Researcher: An arginine on a target helix meets both a glutamate and nonpolar side chains of our 92-residue minibinder. The target is a secreted Streptomyces protein, or possibly one domain of it.

Target sequence: MDSERTALVKEETERQSPGSVRDAEEALAELRAALERAGIGLPSLGLDPVTCAAEPPRPLVELGRCTVETARRLAAALPEEGGRS

Starting binder: SPEEEAARRANLRIGRGLTRLAFRLAGLPPDPRLVEEAARKLADGLMPIERRGGPPAELSISILLLPRGFAITIRDEDGEVVAAVEVRVPPN

Modelled complex:
Amino acid sequence: MDSERTALVKEETERQSPGSVRDAEEALAELRAALERAGIGLPSLGLDPVTCAAEPPRPLVELGRCTVETARRLAAALPEEGGRS
Amino acid sequence: SPEEEAARRANLRIGRGLTRLAFRLAGLPPDPRLVEEAARKLADGLMPIERRGGPPAELSISILLLPRGFAITIRDEDGEVVAAVEVRVPPN
Repeated sequence: MDSERTALVKEETERQSPGSVRDAEEALAELRAALERAGIGLPSLGLDPVTCAAEPPRPLVELGRCTVETARRLAAALPEEGGRS
Repeated sequence: SPEEEAARRANLRIGRGLTRLAFRLAGLPPDPRLVEEAARKLADGLMPIERRGGPPAELSISILLLPRGFAITIRDEDGEVVAAVEVRVPPN
């Protein structure tokens, strides 16, 4: 019976939205692992710490500078989900 | 021309890959229709960058995570936006 009180406390303490930033960090770690297996170098890949610390957080994922060919290799290295080509 | 069709197909693959990545980063299940729509817009922006005989173009790619969505931005070496899409998934 305290869901409303819990929601209020969450609003005040969730200026860092753990779900969205943590989910992005987990997905980014998976992306890094996939890129390493494929031999694709993205040295600037990461989350922008300024936007993650903002209020509210706005996670910005920087892939960094790459060539068009590197972008093609990146796309090919990612798992396809539900796609039929 | 066959070269333009091949470039379009390659750019569509880039667009689909980036869009599926963005869905995963945002924690949303990929919607095939939204993936195709975003991929076409990204590919259209990438088409002028494909140059015959020129040096390889460098791009800067960023994905902004939004409530129930994301925005993908691709910039050229001068910082000019060459492709941008915003995808929002209605809560329905």

Modeller: That arginine is R72. The binder's first strand pairs with the target backbone from P59 to C66, while its first helix lies against the target's helices. All structures and effects on binding here are computational predictions, not measurements.

Researcher: Binder loop residue P56 grazes target T67. Is the predicted effect of P56H on affinity positive, negative, or null?

Modeller: Positive, so this variant becomes the incumbent, the design to beat. H56 only brushes target T67 and E69, but binder P55 gains a backbone hydrogen bond to E69, and binder S60 meets target R65. The benefit may come from repositioning the loop.

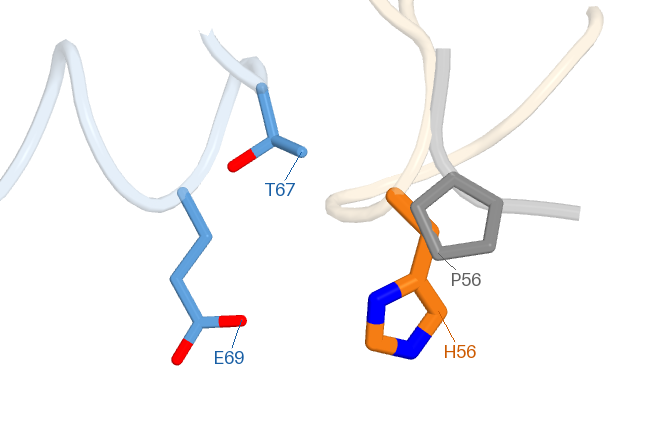
P56H beside target T67 and E69, with the old side chain gray, the new orange and the target's residues blue. The close-ups each come from a single predicted structure, whose polar contacts are dashed; a bond that most other predictions lack is treated as absent in the text.

Researcher: Binder strand residue S62 skims target L60, V61 and E62. Is S62I expected to increase affinity?

Modeller: No; a decrease is expected. Isoleucine rests against target L60, but binder I61 loses its backbone bond to target G64. Extra bulk may disturb the strand pairing.

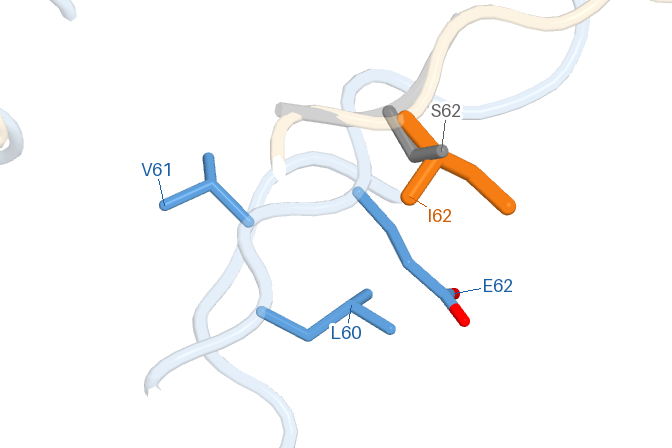
S62I with target L60, V61 and E62.

Researcher: Further along, binder L65 lies against target P59 and bonds to its backbone. Is L65F likely to gain or lose affinity?

Modeller: Likely to lose it. Phenylalanine keeps those contacts and reaches target V61, yet the bond to target G64 again disappears. Accommodating the ring may shift the strand.

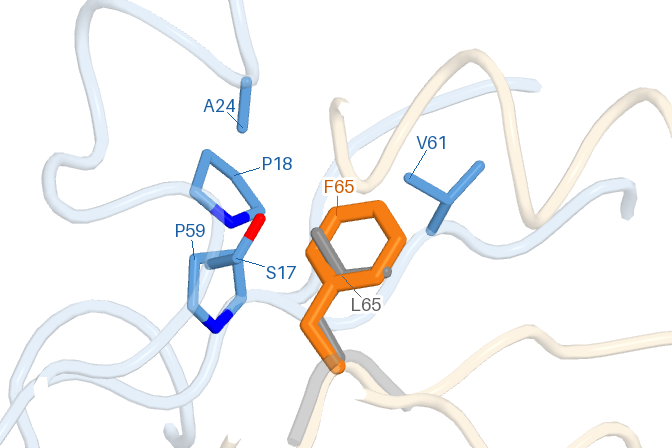
L65F near target A24, P59 and V61, with the old binder overlaid on the new pose.

Researcher: Binder P48, in the second helix, has no steady contact; loop P55 makes backbone bonds to target V68 and E69; strand L59 bonds to target C66 and touches V68. How would P48R/P55E/L59F fare?

Modeller: Likely worse than the incumbent. R48 stays unengaged, and F59 spreads over target C66, T67, V68 and A71. E55 loses proline's bonds and approaches the like-charged target E69, while binder A57 and I61 lose backbone bonds too. Repulsion is plausible, but no change is isolated.

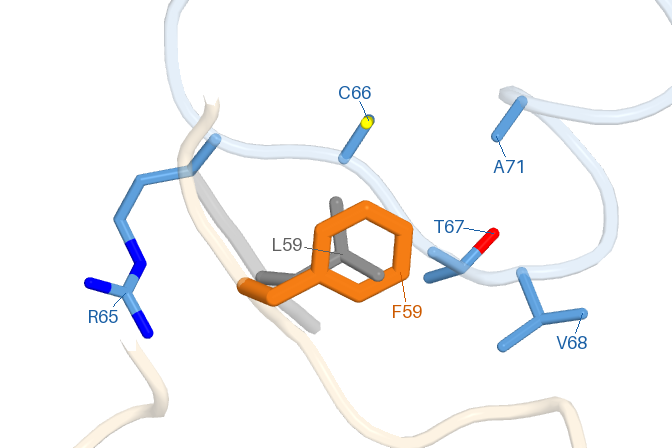
L59F with target C66, T67, V68 and A71.

Researcher: Binder E50, in the second helix, forms a salt bridge with target R72. Is the modelled effect of E50D positive, negative, or null?

Modeller: Null, so the incumbent stays. The shorter acid still reaches R72, which may suffice, although binder E58 loses its salt bridge to target R65.

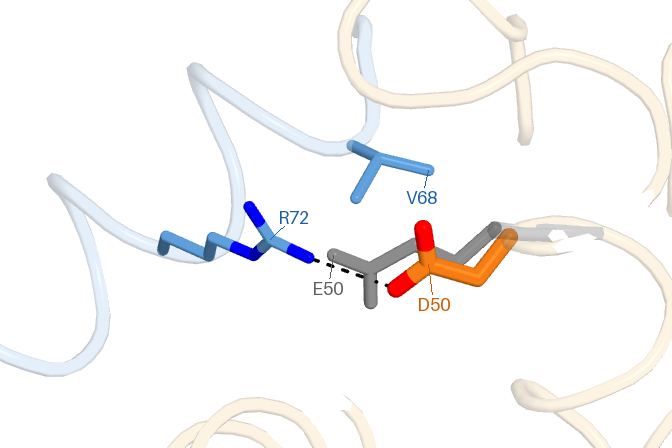
E50D with target V68 and R72.

Researcher: Binder P55 and A57 bond to the target backbone around V68, and S60 touches target R65. Is P55E/A57P/S60D expected to increase affinity?

Modeller: No; no change is expected. E55 disengages and D60 nears the acidic target E62. However, P57 keeps its bond and nestles against target V68, binder E58 meets target C66 and T67, and binder E77 bonds to target R65. Gains and losses may cancel.

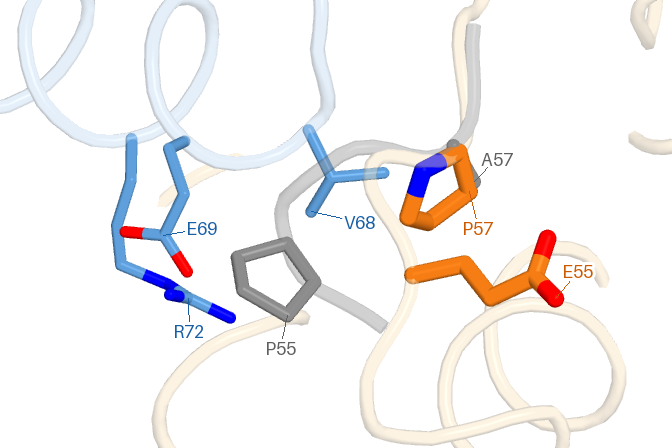
A57P and P55E with target V68, E69 and R72.

Researcher: Assess A57L alone, at that loop position bonded to target V68.

Modeller: Likely to lose affinity. The backbone bond survives, but leucine adds no contact, and binder S60 leaves target R65. Perhaps the loop accommodates a long side chain poorly.

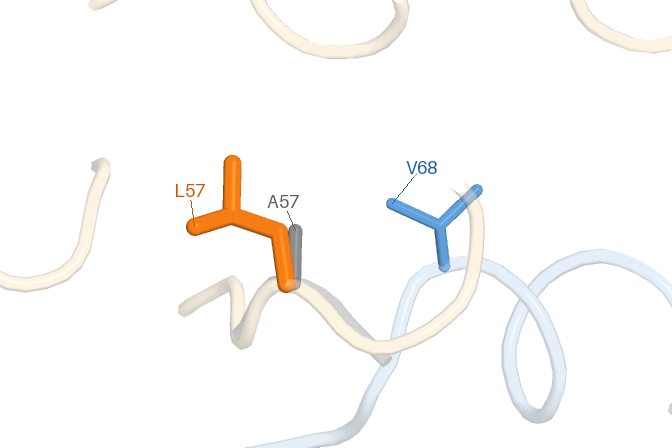
A57L with target V68.

Researcher: Binder strand residue L66 just reaches target R58. How would L66Y fare?

Modeller: Likely on par with the incumbent. Tyrosine's contact is equally faint, suggesting a peripheral position.

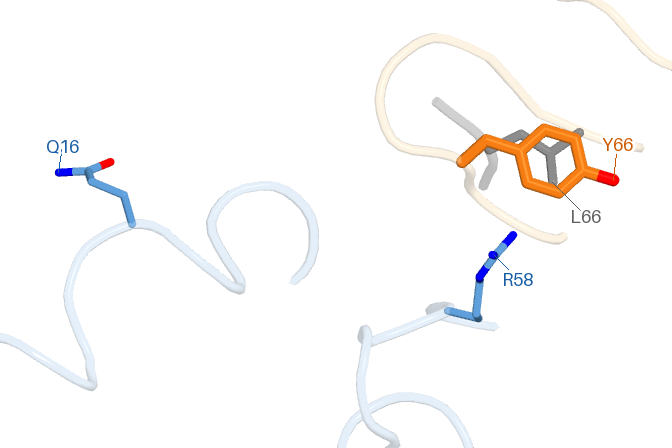
L66Y with target Q16 and R58.

Researcher: Binder G17, in the first helix, grazes target A75 and L78. The binder's loop E80 and third-strand V82 make no steady contact. Is the predicted effect of G17A/E80R/V82A positive, negative, or null?

Modeller: Positive, and all three changes carry forward. A17 settles against target A75, while the others remain unengaged. Alanine may fill a small gap and steady the helix, though its contribution is not isolated.

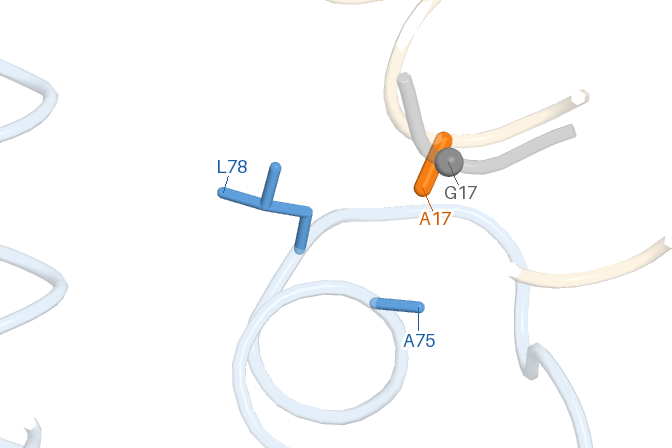
G17A with target A75 and L78.

Researcher: On that binder helix, A7 brushes target R72 and R13 brushes target A75; strand L64 contacts target R58 and L60. Is A7S/R13K/L64H expected to increase affinity?

Modeller: No; it is expected to hold. S7 and K13 remain marginal. H64 keeps leucine's contacts and adds a hydrogen bond to the target R58 backbone, without evident net benefit.

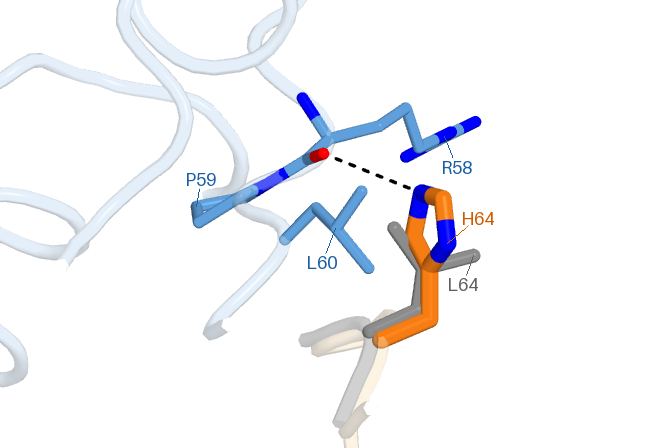
L64H with target R58, P59 and L60.

Researcher: Binder L25, in the first helix, touches target A27 and V61. Is L25F likely to gain or lose affinity?

Modeller: Likely to gain, making this the incumbent. Phenylalanine keeps those partners and adds target A24, L28 and L31, apparently filling a hydrophobic pocket more completely.

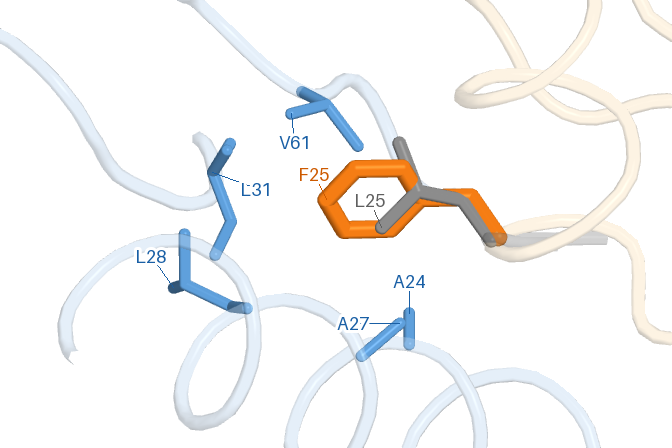
L25F with target A24, A27, L28, L31 and V61.

Researcher: Nearby, binder R20 leans against target E80. How would R20E fare?

Modeller: Likely worse than the incumbent. Glutamate only skims target P79, E80 and E81, probably because this acidic loop repels it.

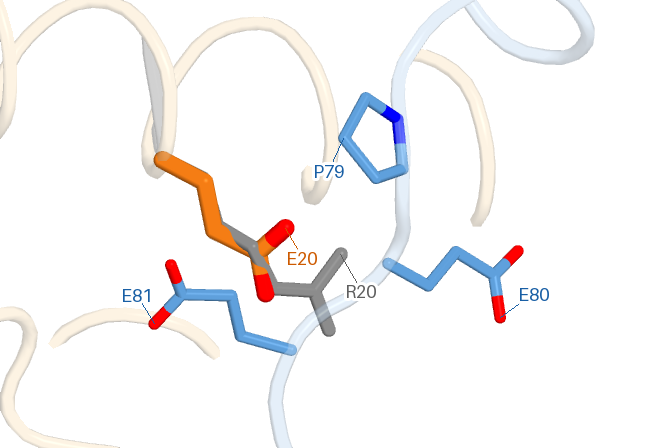
R20E with target P79, E80 and E81.

Researcher: Return to binder L59, bonded to target C66 and touching V68. Is the computed effect of L59F alone positive, negative, or null?

Modeller: Null. The ring keeps the bond and again covers target C66, T67, V68 and A71. This suggests it was not solely responsible for the P48R/P55E/L59F setback, although the incumbent has since changed.

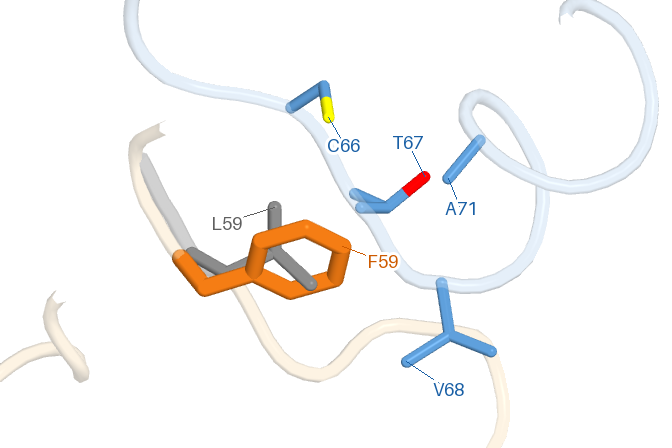
L59F with target C66, T67, V68 and A71.

Researcher: Binder loop residue P55 bonds to the backbone of target E69. Is P55H expected to increase affinity?

Modeller: No; no change is expected. Histidine keeps that bond, and both touches and hydrogen-bonds to target R72. The contacts do not explain why this brings no gain.

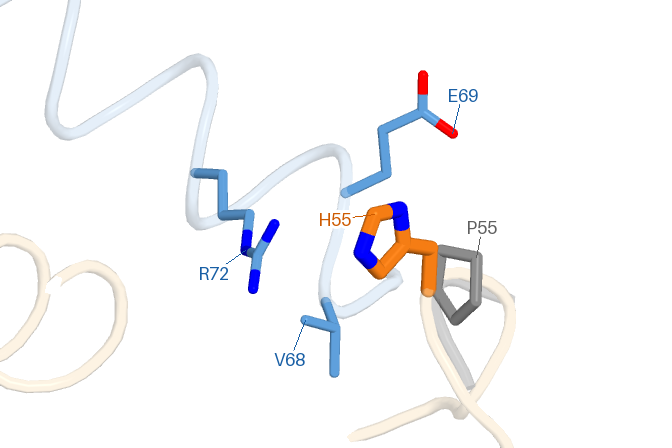
P55H with target V68, E69 and R72.

Researcher: Binder F25 sits among target A24, A27, L28, L31 and V61. Assess F25Y.

Modeller: Likely to lose a great deal of affinity. Tyrosine loses contact with target A24 and L31. Its hydroxyl probably fits badly, and burying a polar group without a partner is costly.

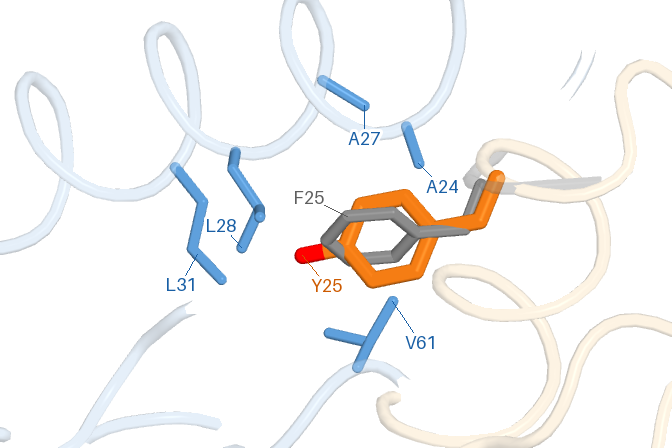
F25Y with target A24, A27, L28, L31 and V61.

Researcher: Binder strand residue S60 rests against target R65. How would S60N fare?

Modeller: Likely level with the incumbent. Asparagine touches target G64 instead, and binder P55 gains a backbone bond to target V68. A small, neutral polar replacement seems tolerated.

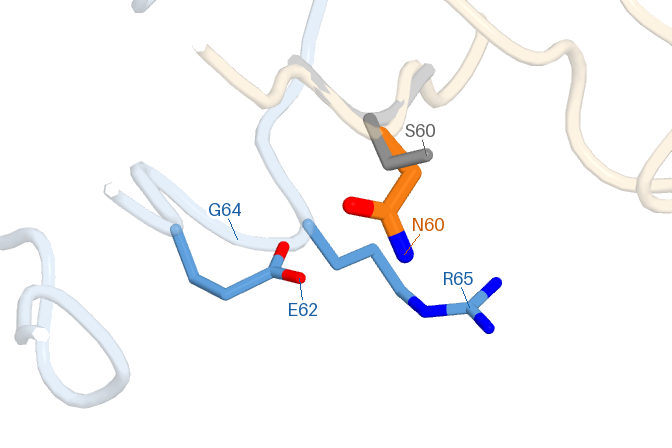
S60N with target E62, G64 and R65.

Researcher: In the binder's first helix, L21 contacts target L31 and L78, while R24 touches target A27 and forms a salt bridge with E30. Binder loop residue R68 has no steady contact. Is the predicted effect of L21F/R24Q/R68Y positive, negative, or null?

Modeller: Strongly negative. F21 additionally reaches target A27, Q24 trades the salt bridge for a hydrogen bond, and Y68 stays unengaged. Binder F25 loses target L31, and the strand bond to target G64 goes. Crowding and lost charge pairing could both contribute.

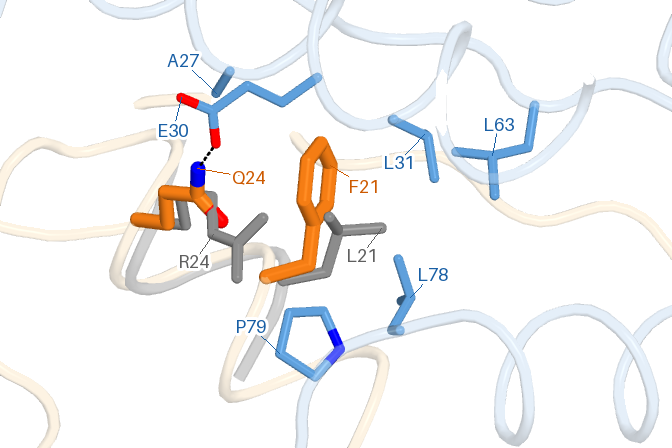
L21F and R24Q with target A27, E30, L31 and L78.

Researcher: Binder F25 fills the pocket, L59 pairs with target C66 and touches V68, and S60 meets target R65. Is F25L/L59E/S60W expected to increase affinity?

Modeller: No; a large decrease is expected. The binder cannot be placed reliably, so its new contacts are unknown. Leucine at 25 is already disfavored, and charge at 59 or bulk at 60 may compound that.

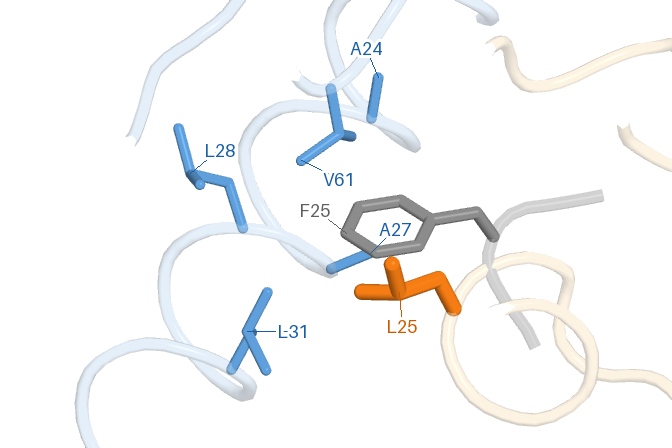
F25L with target A24, A27, L28, L31 and V61.

Researcher: Which design ranks best overall?

Modeller: The one carrying G17A/L25F/P56H/E80R/V82A, predicted to bind far better than the start, with a confidently modelled interface.

Final binder: SPEEEAARRANLRIGRALTRLAFRFAGLPPDPRLVEEAARKLADGLMPIERRGGPHAELSISILLLPRGFAITIRDEDGRVAAAVEVRVPPN

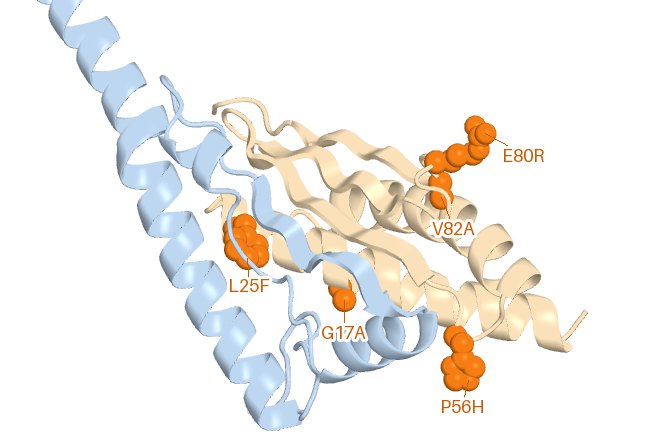
The final complex, with the target pale blue, the binder pale orange and side chains that differ from the start as orange spheres.

Researcher: What does this target want from a binder?

Modeller: The predictions favor intact backbone pairing through binder L59, I61, I63 and L65, extended by loop positions 55 and 57. They favor a nonpolar helix face of A10, I14, A17 and L21, with phenylalanine at 25 in the pocket. Around it, they favor complementary charges: binder R20 and R24 facing target E80 and E30, and an acid at binder position 50 facing target R72.

On the binder, they disfavor tyrosine at 25, an acid at 20, and the bulkier A57L, S62I and L65F. Extra contact alone promises little, particularly when it costs a backbone hydrogen bond.